# Fitting a Minibinder to a Bacillus XRE-Family Regulator

A phenylalanine flanked by leucines and charged residues marks the helical binding site on this target, a Bacillus transcriptional regulator containing an XRE-family helix-turn-helix domain. The binder is a three-helix protein of 65 residues.

Target sequence: MNSEETTEIGAYIKKIRESKNLGVNQLAQYAGVSAAQISRIENGKRENPKPETLAKLAKALKVDYDELMSKAGYIDTDEKKKNEEINTAFHDFDNLTDEEKEHLEIQLEIFRELKKRKMTKERNEDK

Starting binder: QSESSRIVEFIERFAEAIAEVAKKRGKELSEDEEEKFLLFAIWLAARSPNAEELAEAALEKFLAQ

Predicted structure:
């Protein structure tokens, strides 16, 4: 009865499939993956499902492919979150108004002037 | 106070890093592109406690293409 605890990926796929009231054969039909393969994945008999298989299951279950890849051990979830943070920051920065960009340009000039003053005085000073 | 000094030093190091990586990779960044990354770093500094790490990672990602 505890077969779902043999792999993280298998337990996750079974949990999502059951939450959507799908049988193994139904998921197999939707994903284009054999029911035997799904059963082996869910029961921990296949620890490292191929990325192609995970892509098909992600699409059929409507879950994030990268999440399945992470649970199968192919990617590091922390690094994915860091990359998403960088991408979001770039998009937000690119969408700044001209006024906001102008403000940043003034701030850059101020920082450059502060550096010149530090070089003259040798030490940092309060602002 | 020390935060302002740290950010100025980071921006200086970042400007140097842009030039060195671009030269090593045979890429030419325009003055506008270099300024954009510097402005991005300043903007991040106001927004994120990890601004230095994020700005460096973004530069590495952009230049690694």

All structures and effects on binding described here come from computation, not experiment. Residues numbered up to 65 are the binder's, and all higher numbers refer to the target. Initially, binder helix 1 meets Phe111, helix 2 runs from Ala89 to Phe111, and helix 3 lies along the stretch from Lys82 to Phe90.

## Design 1: F37L and I42S

In helix 2, Phe37 rests on the target's Phe90, and Ile42 lies against Leu104, Gln107, Leu108 and Phe111. The predicted consequence of F37L and I42S is weaker binding than at the start. No reliable bound structure emerges. Both edits remove nonpolar surface, and either could be responsible.

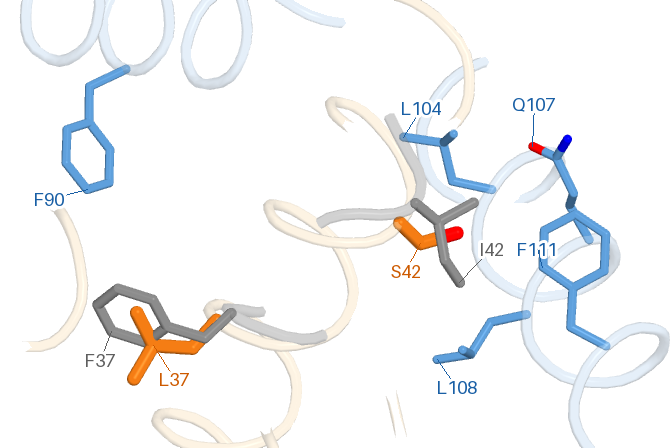
I42S and F37L, with old side chains in gray, new ones in orange, and the target's Phe90, Leu104, Gln107, Leu108 and Phe111 in blue. Dashes in these pictures mark polar contacts in a single prediction; the discussion ignores those that don't recur across predictions.

## Design 2: L38F and R47H

Also in helix 2, Leu38 contacts Leu108, while Arg47 has no regular partner. With L38F and R47H in place, the target is predicted to be engaged less well. The binder's placement becomes uncertain. A rigid ring may fit poorly against Leu108, though the histidine could also contribute.

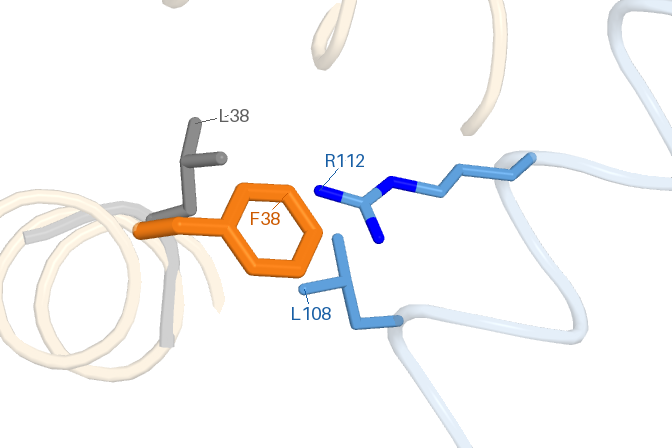
L38F, overlaid on the earlier design's pose, beside Leu108 and Arg112.

## Design 3: I42W and K61S

Ile42 occupies the patch around Leu104 and Leu108, and Lys61 in helix 3 hydrogen-bonds to Asn87. If I42W and K61S are applied, binding is expected to fall. Again the complex cannot be modelled with confidence. Tryptophan may be too bulky, or serine too short to reach Asn87.

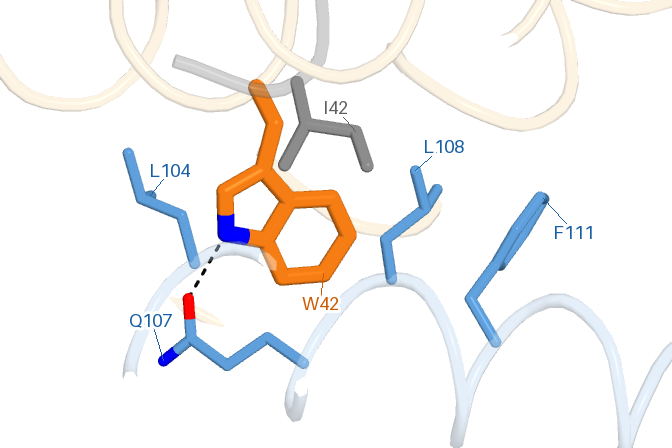
I42W with Leu104, Gln107, Leu108 and Phe111.

## Design 4: I7L and V8F

Ile7 and Val8, in helix 1, both touch Phe111. With I7L and V8F, the modelled binder holds the target more firmly. Leu7 only grazes Gln107, whereas Phe8 covers Phe111 and Leu114. The ring's wider reach is a plausible cause, although the edits are not tested separately. Both are carried forward.

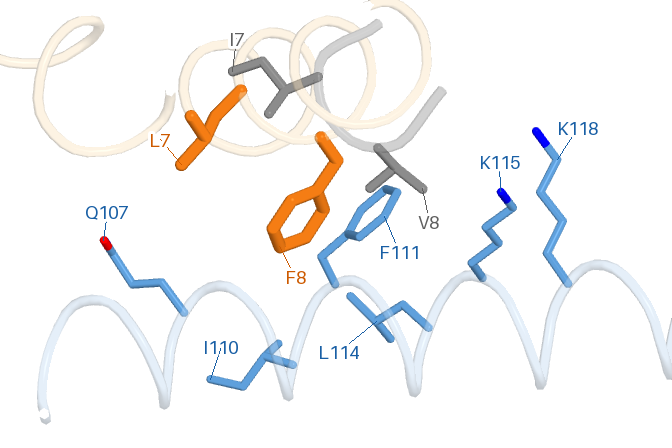
V8F and I7L near Gln107, Ile110, Phe111 and Leu114.

## Design 5: L7R and L39A

Leu7 brushes Gln107, while Leu39 in helix 2 nestles among Phe93, Leu104, Glu105 and Leu108. For L7R with L39A, the computed result is a loss against the best design so far, Design 4. No dependable pose is found. Alanine probably leaves a central hollow, but the new charge may matter too.

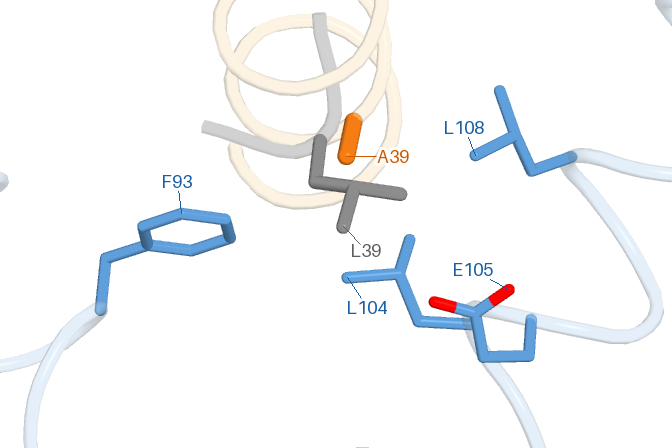
L39A amid Phe93, Leu104, Glu105 and Leu108.

## Design 6: I42K and L54Y

Ile42 now touches Leu104, Gln107 and Leu108, and Leu54 in helix 3 leans on Glu85. With I42K and L54Y in place, predicted engagement is far poorer. The binding arrangement is unresolved. Burying a lysine among leucines would be costly, and tyrosine may add crowding.

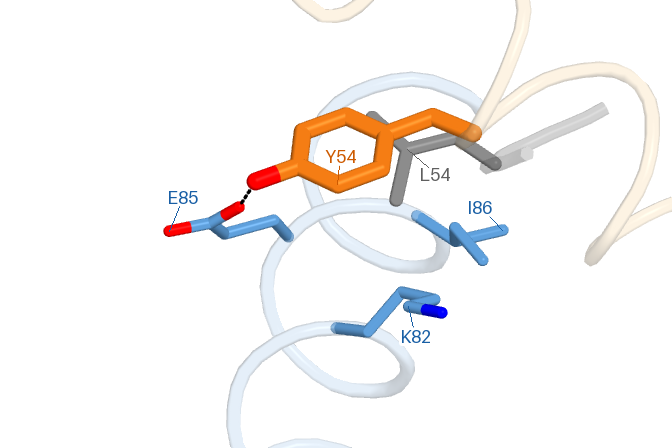
L54Y beside Lys82, Glu85 and Ile86.

## Design 7: E35R and A58L

Glu35 in helix 2 touches Leu108 and sits near the like-charged Glu105, while Ala58 in helix 3 meets Phe90. If E35R and A58L are applied, predicted binding goes down. Arg35 forms a salt bridge with Glu105 and Leu58 adds contact with Ile86, but Lys61 loses its hydrogen bond to Asn87. The larger leucine may displace helix 3.

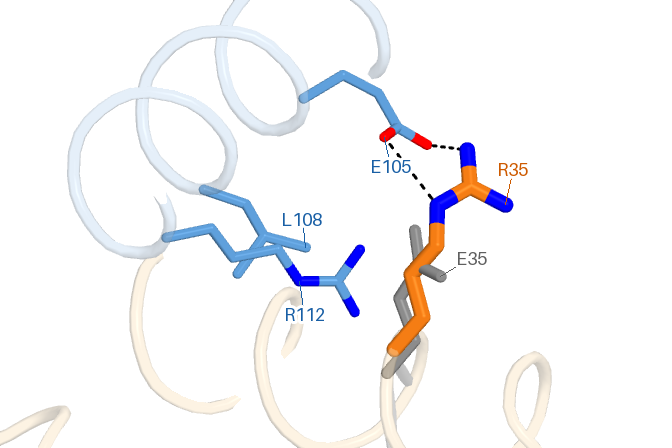
E35R with Glu105, Leu108 and Arg112.

## Design 8: L54S

Leu54 lies against Glu85. With L54S, the binder is expected to grip less firmly. Serine makes no lasting target contact, suggesting that leucine's nonpolar bulk is useful even beside a charged residue, whose side chain includes a hydrocarbon stretch.

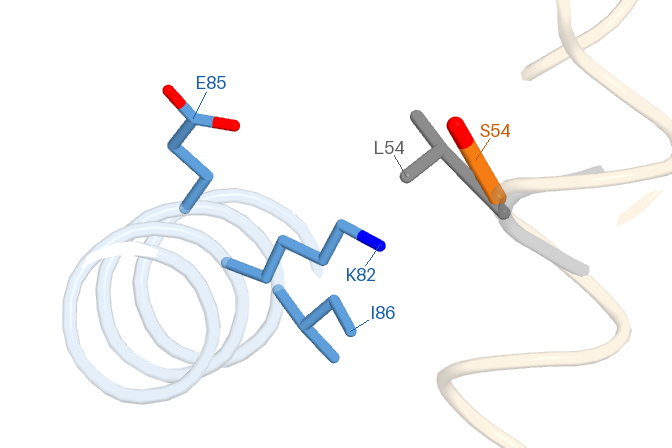
L54S near Lys82, Glu85 and Ile86.

## Design 9: L44F

Leu44, in helix 2, only skims Ala89. The predicted effect of L44F on complex formation is a loss. Phenylalanine sits more fully against Ala89, so the contacts do not explain the result.

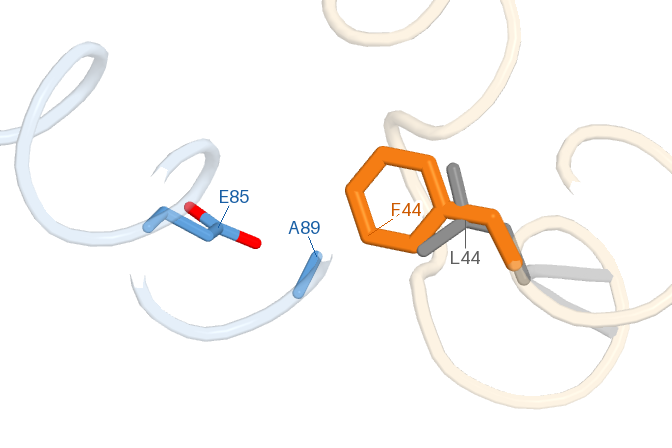
L44F beside Glu85 and Ala89.

## Design 10: F40M

Phe40, in helix 2, spans Ala89, Phe90 and Phe93. With F40M in place, the target is engaged less well in the model. Methionine keeps both phenylalanines but misses Ala89. A flexible chain probably covers this aromatic patch less well than a flat ring does.

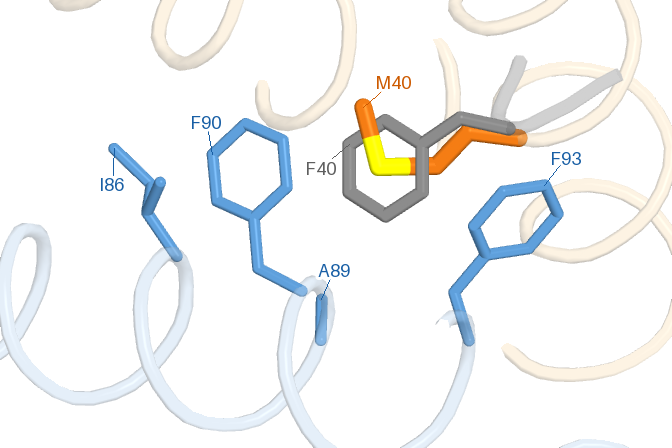
F40M with Ile86, Ala89, Phe90 and Phe93.

## Design 11: I11V and K61N

Ile11 in helix 1 contacts Phe111, and Lys61 bonds to Asn87. If I11V and K61N are applied, predicted binding stays about level. Valine still reaches Phe111, and asparagine hydrogen-bonds to Asn83 instead. Each seems to preserve its position's role, but Design 4 remains the best design so far.

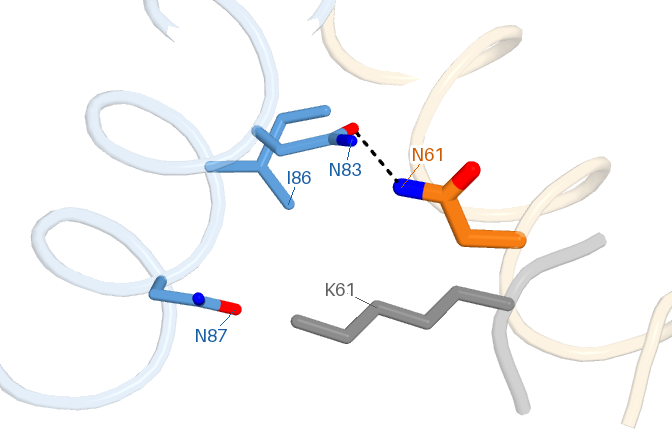
K61N near Asn83, Ile86 and Asn87.

## Design 12: A19P and E35R

Ala19 in helix 1 has no consistent target contact, and Glu35 faces Glu105. With A19P and E35R, the computed hold on the target tightens. Pro19 stays off the interface, while Arg35 bridges to Glu105 and keeps Leu108, despite nearing the positive Arg112.

Replacing repulsion with attraction is a likely benefit, which would implicate A58L in Design 7. However, E35R is never tested alone, and proline could reshape helix 1. Both edits are kept.

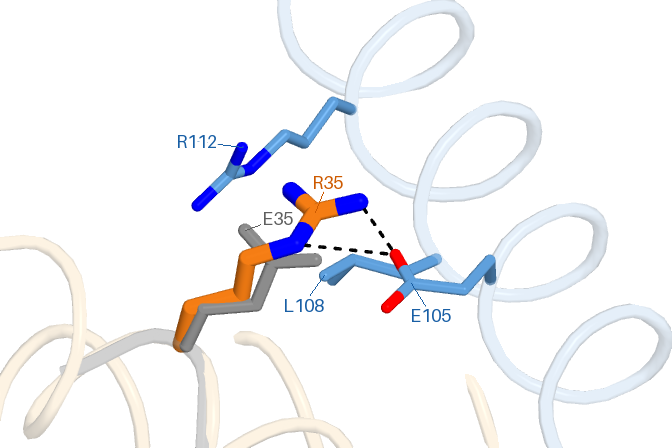
E35R among Glu105, Leu108 and Arg112.

## Design 13: E12W and K61Q

Glu12 in helix 1 forms a salt bridge with Lys118, and Lys61 still bonds to Asn87. E12W with K61Q brings a predicted gain over Design 12. Trp12 gives up the salt bridge to spread across Phe111, Lys115, Lys118 and Met119, while Gln61 preserves the hydrogen bond. Added nonpolar burial may be the reason, though glutamine's share is unknown. Both edits are carried forward.

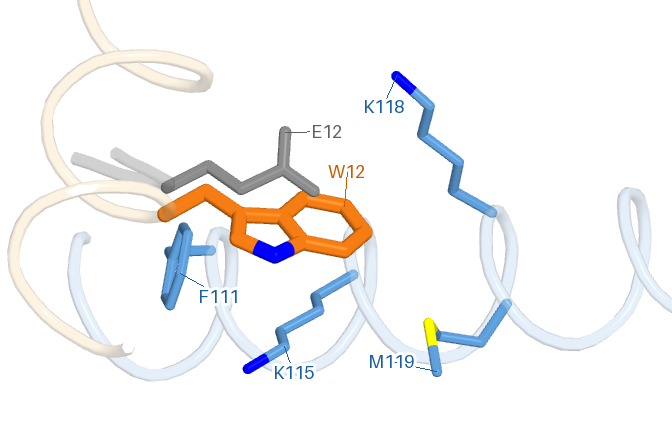
E12W against Phe111, Lys115, Lys118 and Met119.

## Design 14: F40L

Phe40 still covers Ala89, Phe90 and Phe93. With F40L in place, the modelled interaction is weaker than in Design 13. Like methionine, leucine retains the two rings and loses Ala89, suggesting that hydrophobicity alone cannot replace phenylalanine's shape.

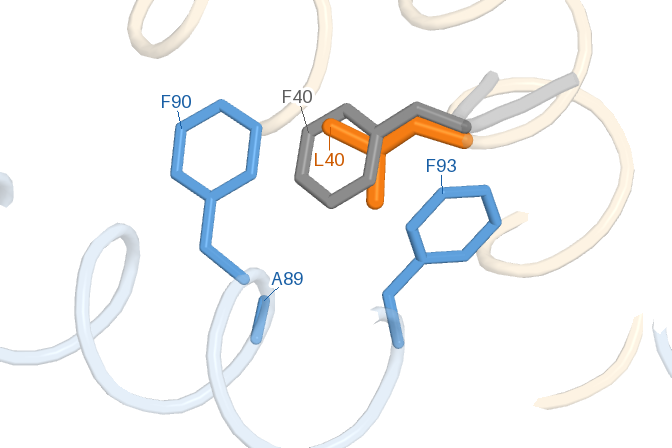
F40L with Ala89, Phe90 and Phe93.

## Design 15: W43M

Trp43, in helix 2, contacts Ala89, Asp92, Phe93, Leu96 and Leu104. If W43M is applied, binding is expected to rise. Methionine keeps all these partners except Ala89. Elsewhere, Arg47 gains a salt bridge with Glu100, and Lys36 loses one with Asp94. The slimmer side chain may let the helix settle more comfortably. This becomes the best design so far.

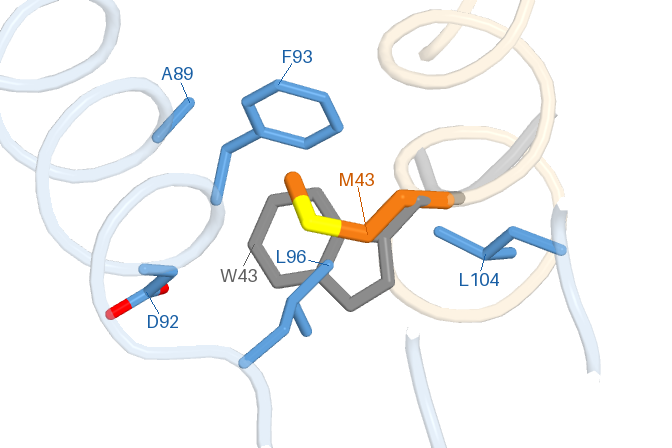
W43M amid Ala89, Asp92, Phe93, Leu96 and Leu104.

## Design 16: V21L and A46Q

Neither Val21 in helix 1 nor Ala46 in helix 2 touches the target consistently. With V21L and A46Q, the binder is predicted to hold about as firmly as Design 15. Leu21 remains away from the target, and Gln46 merely brushes His103, Leu104 and Gln107. Such glancing contacts apparently add little, and neither edit is kept.

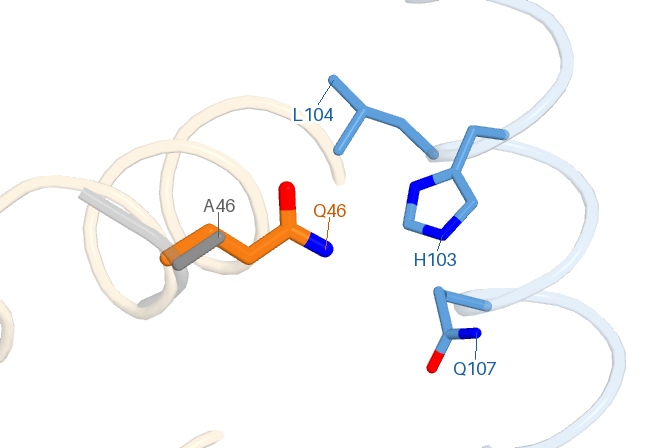
A46Q near His103, Leu104 and Gln107.

## Design 17: W12L

Trp12 extends over Phe111, Lys115, Lys118 and Met119. W12L makes essentially no difference to predicted binding. Leucine keeps Phe111 and Lys115, and Ala57 gains contact with Lys82. Either tryptophan's longer reach is dispensable or the new contact compensates. Trp12 stays.

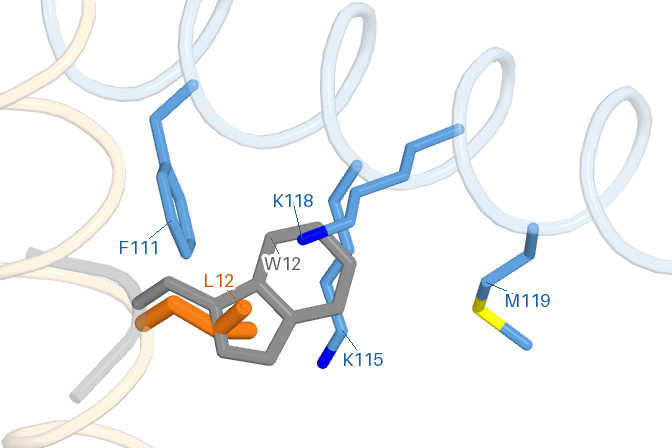
W12L with Phe111, Lys115, Lys118 and Met119.

## What the target wants

The best overall is Design 15, which carries I7L, V8F, E12W, A19P, E35R, W43M and K61Q. Its interface is modelled with confidence, and it is predicted to bind far better than the starting design.

Final binder: QSESSRLFEFIWRFAEAIPEVAKKRGKELSEDEERKFLLFAIMLAARSPNAEELAEAALEQFLAQ

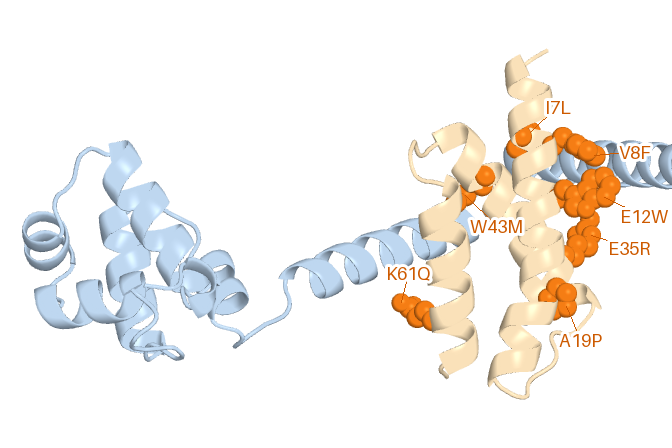
The whole final complex, with the target in pale blue, the binder in pale orange, and side chains that differ from the start as orange spheres.

The predictions favor a nonpolar face on helix 2, with Phe37 on Phe90 and with Leu38, Leu39 and Ile42 around Leu104 and Leu108. Single edits support phenylalanine at position 40 and the slimmer methionine at 43. On helix 1, the favored arrangement surrounds Phe111 with an aromatic ring at 8, a branched nonpolar residue at 11, and tryptophan or leucine at 12. Helix 3 is best served by leucine at 54, probably a small residue at 58, and a hydrogen-bonding side chain at 61.

At the rim, Arg47 pairs with Glu100. Arginine at 35 removes a like-charge pairing with Glu105, although its salt bridge is absent from the final model.

The predictions argue against serine at 54, phenylalanine at 44, and methionine or leucine at 40. More tentatively, because the evidence comes from paired edits, they discourage shrinking positions 37 and 39, enlarging 38, or placing a polar, charged or very bulky residue at 42.